Engineer: Which surface does this minibinder cover? The target is a dinitrogenase iron-molybdenum cofactor biosynthesis domain-containing protein from Methanobacterium, possibly just one domain of it.

Target sequence: MPIKVAAASSDGKLVNQHFGKAQKFLIFEIKDNGEQEFIELRETDPRCGGDPDIKEKTIDLISDCDFLLVSQIGPGAQKKLLSRGVQPLIMPVFIEDALEKLYSLMQDE

Starting binder: DESILEAVEKYRGMNPEEKREFKKFIEENIDKLSDEEFFKVLEKLMERQDYDILIFFFLARKRERQ

Predicted starting complex, target first:
Amino acid sequence: MPIKVAAASSDGKLVNQHFGKAQKFLIFEIKDNGEQEFIELRETDPRCGGDPDIKEKTIDLISDCDFLLVSQIGPGAQKKLLSRGVQPLIMPVFIEDALEKLYSLMQDE
Amino acid sequence: DESILEAVEKYRGMNPEEKREFKKFIEENIDKLSDEEFFKVLEKLMERQDYDILIFFFLARKRERQ
């Protein structure tokens, strides 16, 4: 069962963004064999900064993903993501290392 | 008689064999949790950052619902 993962990153290398401030999400797929594939970069509209609906639009942007990697997240956003079937994980490390860790945690051993 | 929520609170103190037994118990009982109970367990596991069991629990539910 392939898993889709969004990573909140400003530089494409580190999971370095708090969910509430993140504007860029790199989308990856982890295959059943552990292979990691970069799918695309998704960006929020910067003109909507400060918009009260921005959190809902951001969640919509990545709502097809199973996991969300962030450097921090508040409990309100966490609850909204969970209700949409997205599990946030706080992993402020290199994206490649976070994806490897996620895959290792997914294995049944 | 120990509920899943109570057992999650004790997970960090489990040795590797106890953790394996708990994961087996989760798999056998994941279909009996309501969505509300499921979300409460995930919120607790996220707060504690017990990611090995959190990811297992989330994926066990996803497999059951397919």
């Amino acid at each position: 069962m392939p898993i889709k993962v969004a990573a909140a990153s400003s530089d494409g290398k580190l999971v370095n963004q708090h969910f509430g401030k993140a504007q860029k999400f790199l989308i990856f797929e982890i295959k059943d064999n552990g292979e990691q594939e970069f799918i695309e970069l998704r960006e929020t509209d910067p003109r909507c900064g400060g918009d009260p609906d921005i959190k809902e639009k951001t969640i919509d942007l990545i709502s097809d993903c199973d996991f969300l990697l962030v450097s921090q997240i508040g409990p309100g956003a966490q609850k909204k993501l969970l209700s949409r079937g997205v599990q946030p994980l706080i992993m402020p490390v290199f994206i490649e290392d976070a994806l490897e860790k996620l895959y290792s945690l997914m294995q049944d051993e | 008689d120990e509920s899943i929520l109570e057992a999650v609170e004790k997970y960090r103190g489990m040795n590797p064999e106890e953790k394996r037994e708990f994961k087996k118990f989760i798999e056998e009982n994941i279909d009996k949790l309501s969505d509300e109970e499921f979300f409460k367990v995930l919120e607790k596991l996220m707060e504690r950052q017990d990611y090995d069991i959190l990811i297992f629990f989330f994926l066990a539910r996803k497999r059951e619902r397919q």

Analyst: The binder's third and fourth helices cover a largely nonpolar patch, made of target strand residues Phe67 and Gln87 through Ile90 and helix residues including Leu82, Leu102, Leu105 and Met106. All structures here are computed, and each mutation's effect is inferred from a model's rating of the interface rather than measured.

Engineer: What does Leu59→Pro do in the binder's fourth helix?

Analyst: It is predicted to destabilize the complex severely. Leu59 rests against the target's Phe67 and Met106, but with proline the model cannot place the binder reliably. Proline lacks a backbone amide hydrogen and probably distorts this interface helix.

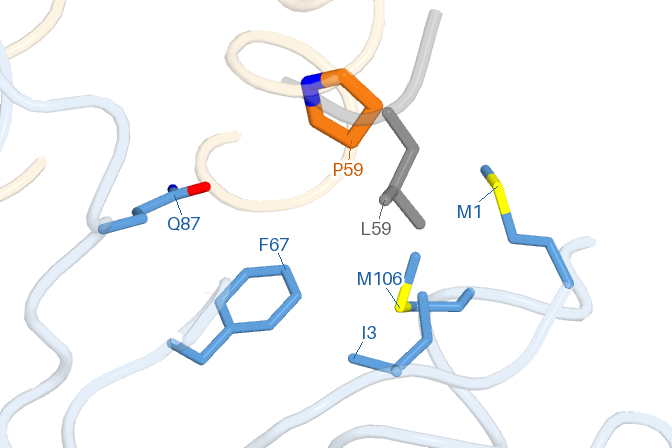
Leu59→Pro near the target's Phe67 and Met106, with the old side chain gray, the new one orange and target residues blue. The close-ups each come from a single predicted structure, whose polar contacts are dashed; the description keeps to bonds found in a majority of the models.

Engineer: What about Glu27→Met, in the second helix?

Analyst: The ranking hardly moves. Neither side chain keeps a contact with the target, so removing the charge has little apparent consequence.

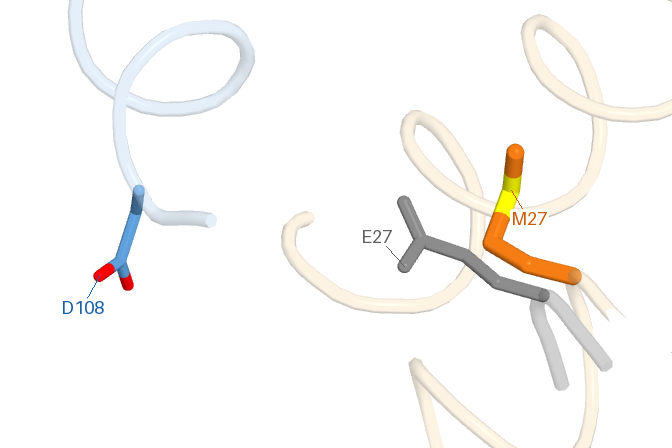
Glu27→Met, shown with the target's Asp108.

Engineer: How does Ile55→Phe fare in the fourth helix?

Analyst: It ranks far worse. Ile55 nestles among the target's Phe67, Leu102, Leu105 and Met106. Phenylalanine keeps those neighbours and also reaches Ile3, but the ring may be too bulky to sit comfortably. Touching more residues need not mean a better fit.

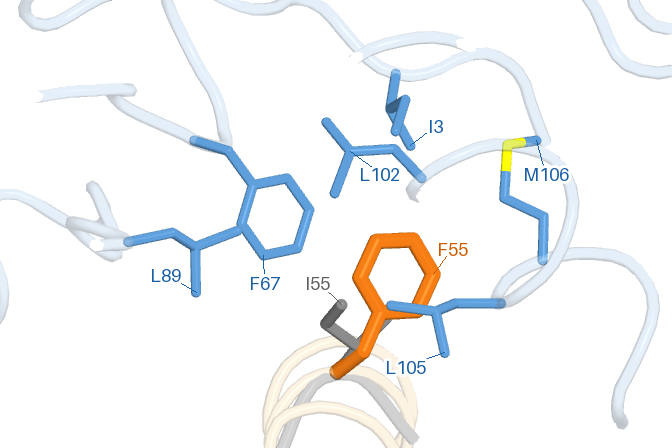
Ile55→Phe among the target's Ile3, Phe67, Leu102, Leu105 and Met106.

Engineer: And Phe57→Met, on the same helix?

Analyst: That is expected to help, and it becomes the working design. Neither residue touches the target steadily, so contacts do not explain the gain. An effect on the binder's own packing is possible.

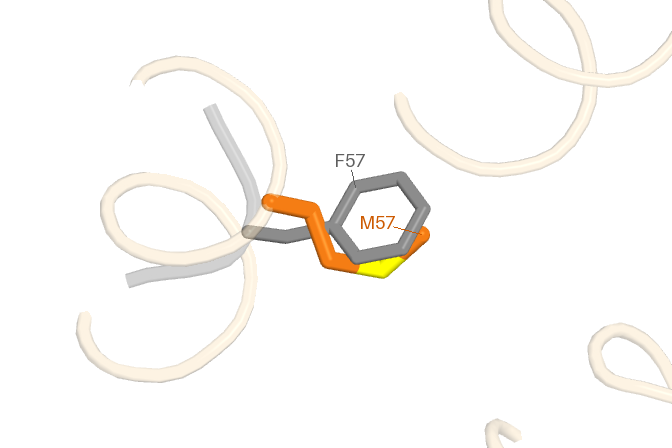
Phe57→Met, with no target residue close enough to draw.

Engineer: What happens with Met46→Asn in the third helix?

Analyst: It is inferior to the working design by the score. Met46 lies across the target's Gln78, Pro88, Leu89 and Ile90. Asparagine hydrogen-bonds to Gln78 and the Pro88 backbone but no longer reaches Leu89 or Ile90. Those bonds apparently cannot replace a long nonpolar side chain.

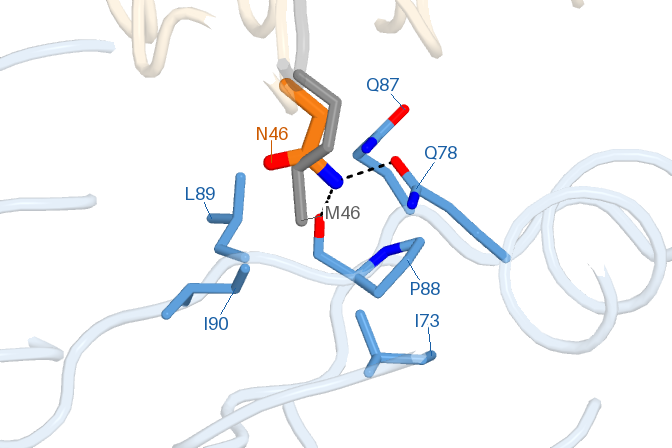
Met46→Asn beside the target's Gln78, Pro88, Leu89 and Ile90.

Engineer: How does Lys23→Thr, in the second helix, compare?

Analyst: This variant is expected to be a weaker binder. Lys23 forms a salt bridge with the target's Asp108, whereas short, neutral threonine makes no lasting contact. Losing that charge pair is the likely cost.

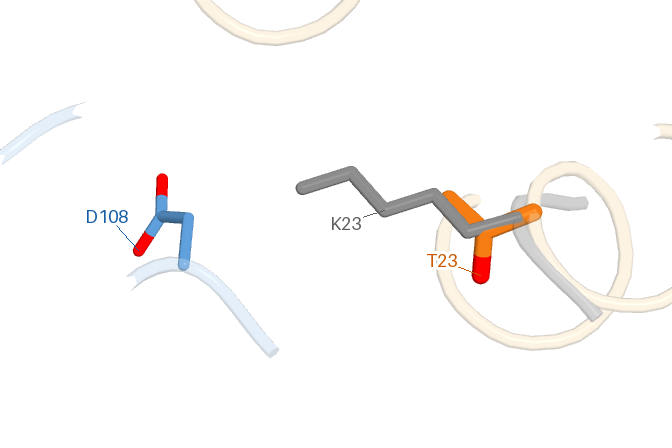
Lys23→Thr near the target's Asp108.

Engineer: What comes of Tyr51→Val in the fourth helix?

Analyst: It is expected to hurt a great deal. Tyr51 lies against the target's Leu89 and Met91 and hydrogen-bonds to the Ile90 backbone. Valine, lacking both reach and a hydroxyl, retains only Met91. Elsewhere the binder's Asp52 meets Leu105, while Phe39 loses Ser83 and Lys62 loses its bond to the Gly85 backbone, suggesting that tyrosine helps position the whole binder.

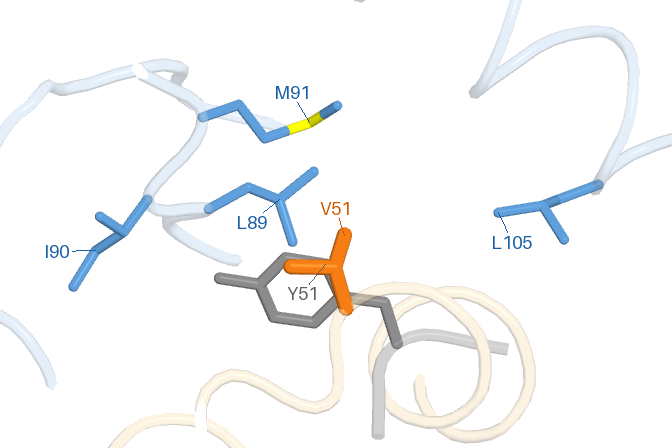
Tyr51→Val beside the target's Leu89, Ile90 and Met91.

Engineer: And Leu54→Ser, a turn farther along?

Analyst: It ranks much worse. Leu54 leans on the target's Gln87, and serine hydrogen-bonds to it instead. The binder's Met46 shifts from Leu89 and Ile90 toward Leu82 and Gln87, and the Lys23 salt bridge disappears. Leucine's shape may support the surrounding interface even though its partner is polar.

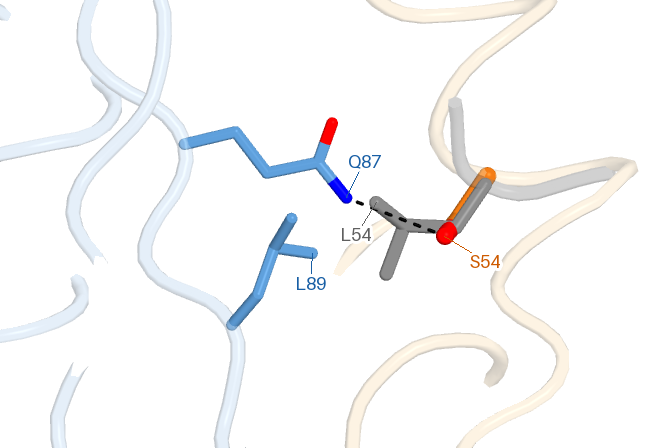
Leu54→Ser near the target's Gln87 and Leu89.

Engineer: Where does Glu47→Tyr, in the third helix, leave things?

Analyst: It is predicted to stabilize the complex, and it joins Phe57→Met in the working design. Glu47 has no steady partner, but tyrosine reaches the target's Pro75 and Ile90 and hydrogen-bonds to the Ile73 backbone. A ring with a polar tip seems well matched to nonpolar surface beside exposed backbone. The binder's Phe38, Phe39 and Glu43 also gain contacts with Leu82, Lys79 and Pro75 respectively, although Met46 loses Leu89.

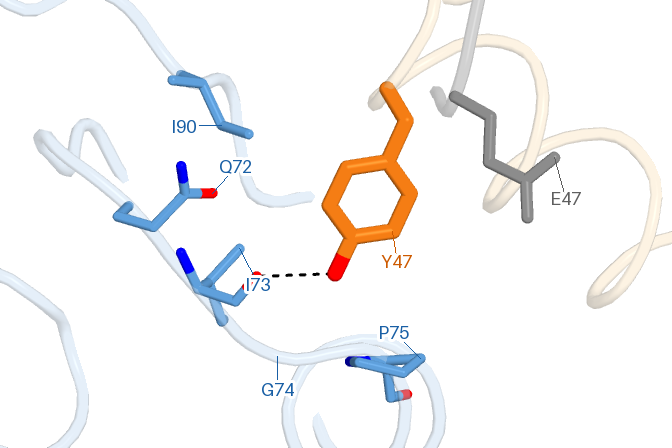
Glu47→Tyr beside the target's Ile73, Pro75 and Ile90.

Engineer: What does Met46→Asn do with that tyrosine next door?

Analyst: Here it is far inferior by the score. Met46 now touches the target's Ile73, Gln78, Pro88 and Ile90. Asparagine hydrogen-bonds to Gln78 and the backbones of Pro88 and Ile90, but loses Ile73. The binder's Tyr47 gains a bond to Gln78 while leaving Pro75, and Phe38 leaves Leu82. In both settings, nonpolar bulk seems worth more than added hydrogen bonds.

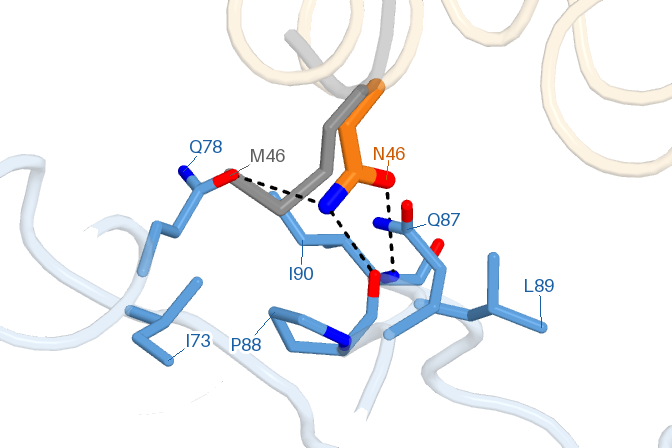
Met46→Asn among the target's Ile73, Gln78, Pro88 and Ile90.

Engineer: How about Ile55→Val?

Analyst: It is level with the working design, which keeps isoleucine. Both residues touch the target's Phe67, Leu102 and Leu105, and the binder's Leu54 picks up Leu89. This site appears to tolerate a slightly smaller branched side chain much better than an aromatic ring.

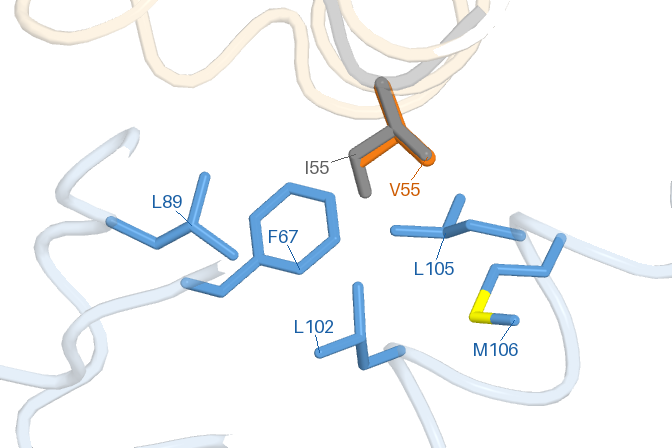
Ile55→Val facing the target's Phe67, Leu102 and Leu105.

Engineer: What is the effect of Lys40→Asp in the third helix?

Analyst: No real change is predicted, so it is not kept. Lys40 has no regular partner, whereas aspartate forms a salt bridge with the target's Lys79, as does the binder's Glu43. Leu54 gains Leu89 and Leu59 loses Phe67. The new charge pairs may be worth little because water competes for them.

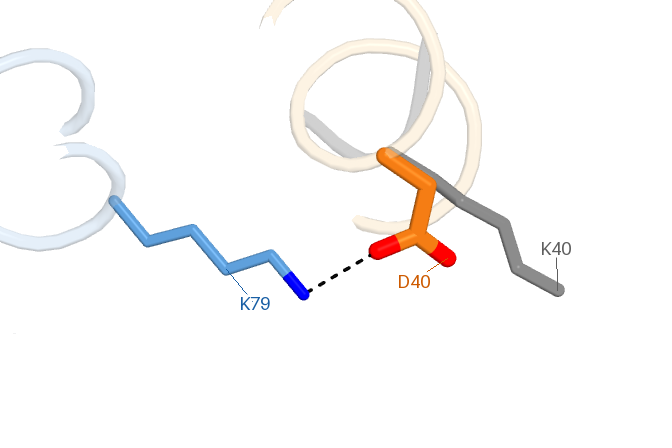
Lys40→Asp near the target's Lys79.

Engineer: And Arg48→Glu, on that same helix?

Analyst: It ranks about the same. Neither residue engages the target consistently, which may be why reversing the charge matters so little. The binder's Leu54 again reaches Leu89, without evident benefit.

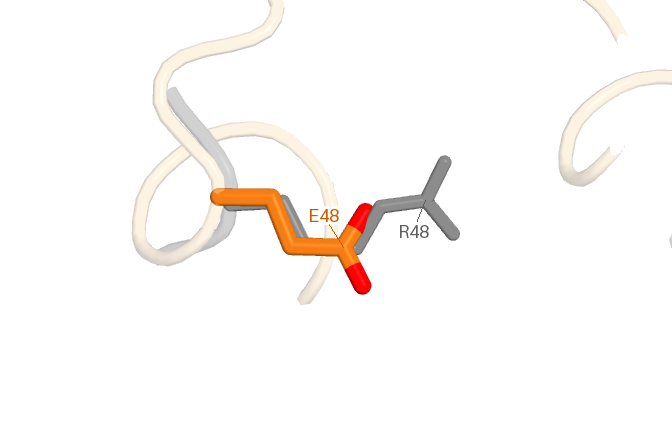
Arg48→Glu, with no target residue within drawing range.

Engineer: What does the trial of Leu54→Ile show?

Analyst: The variant is expected to be a much weaker binder. Isoleucine still touches the target's Gln87, and the binder's Ile55 gains Met106. However, the third helix loses contacts: Phe38 with Leu82, Glu43 with Pro75, and Met46 with Ile73. Branching nearer the backbone may alter how the helices sit. Taken with serine, this suggests that the position needs leucine's particular shape.

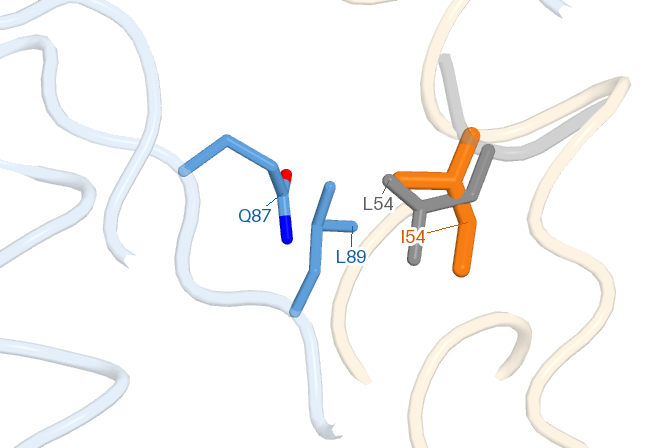
Leu54→Ile near the target's Gln87 and Leu89.

Engineer: How does Tyr47→Trp come out?

Analyst: It is predicted to destabilize the complex. Tryptophan keeps the target's Pro75 but loses Ile90 and the hydrogen bond to the Ile73 backbone. The binder's Phe38, Glu43 and Met46 each lose a contact too, despite new hydrogen bonds from Lys23 to Asp108 and Leu42 to Gln78. Tyrosine's size and hydroxyl probably both matter.

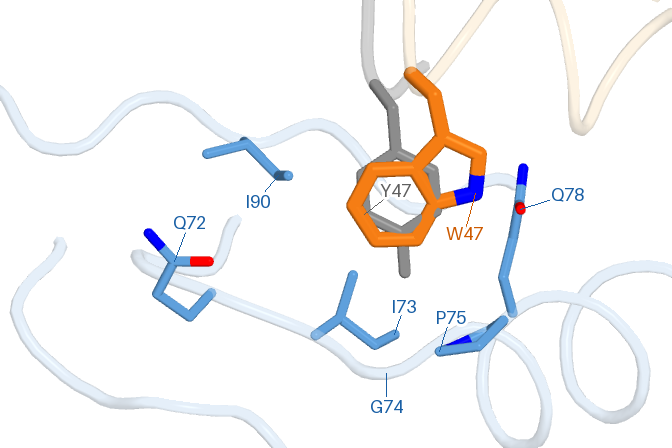
Tyr47→Trp beside the target's Ile73, Pro75 and Ile90.

Engineer: What about Gln49→Met, in the loop between the third and fourth helices?

Analyst: It is expected neither to help nor to hurt. Glutamine only grazes the target's Ile90, and methionine settles against it. The binder's Met46 and Tyr47 already touch that residue, so further cover may add little.

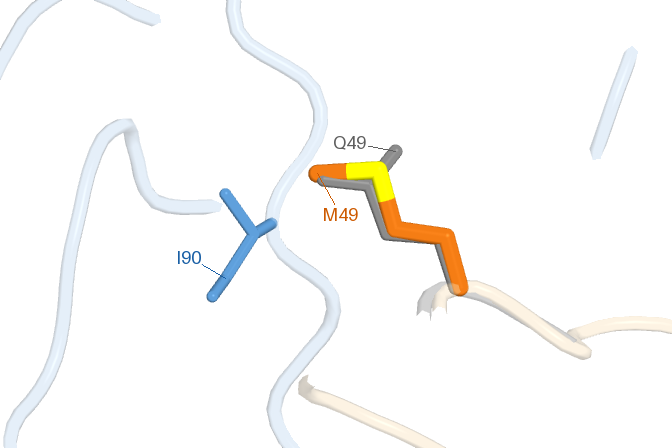
Gln49→Met next to the target's Ile90.

Engineer: And Glu64→Ala, in the fourth helix?

Analyst: Its rank is essentially unchanged, so the working design stands. Neither glutamate nor alanine holds a contact with the target, consistent with a position outside the interface.

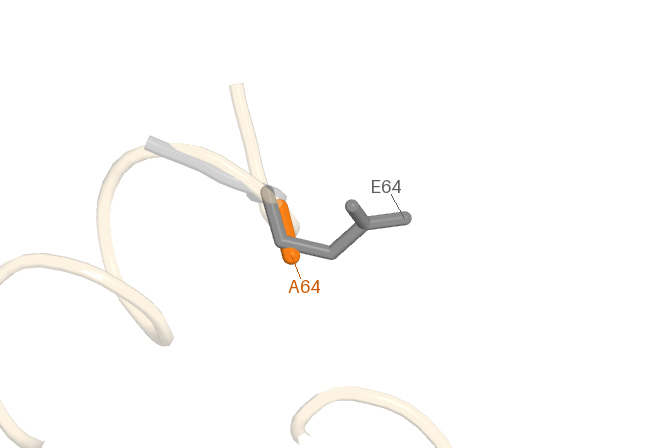
Glu64→Ala, with no target residue near enough to show.

Engineer: Which design is best overall?

Analyst: The one carrying Glu47→Tyr + Phe57→Met. It ranks far better than the start, and its interface is predicted with confidence.

Final binder: DESILEAVEKYRGMNPEEKREFKKFIEENIDKLSDEEFFKVLEKLMYRQDYDILIFMFLARKRERQ

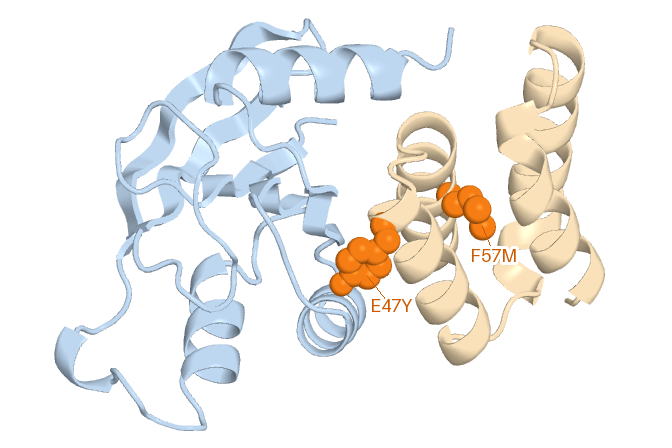
The whole final complex, with the target pale blue, the binder pale orange and side chains that differ from the start as orange spheres.

Engineer: So what does this target want from a binder?

Analyst: The predictions favor closely fitted nonpolar side chains, with tyrosines that reach the target's backbone. On the binder's third helix, that means Met46 over Pro88 and Ile90, and Tyr47 against Pro75, bonded to Ile73. On the fourth, it means Tyr51 bonded to Ile90, leucine at 54 against Gln87, and isoleucine or valine at 55 among Phe67, Leu102 and Leu105. Leu59 covers Phe67 and Met106, and methionine is preferred to phenylalanine at 57 for reasons that remain unclear.

The binder's Phe38, Phe39, Leu42 and Phe58 surround the target's Leu82, and Lys62 pairs with Asp66, though no trial tests them. Lys23 seems worth keeping, although its salt bridge with Asp108 is not a steady feature of the final model.

The predictions disfavor proline within the fourth helix, oversized rings at 47 or 55, valine at 51, isoleucine at 54, and small polar residues at 46 or 54. Extra hydrogen bonds or salt bridges alone bring no predicted gain, and seem a poor exchange for a good nonpolar fit.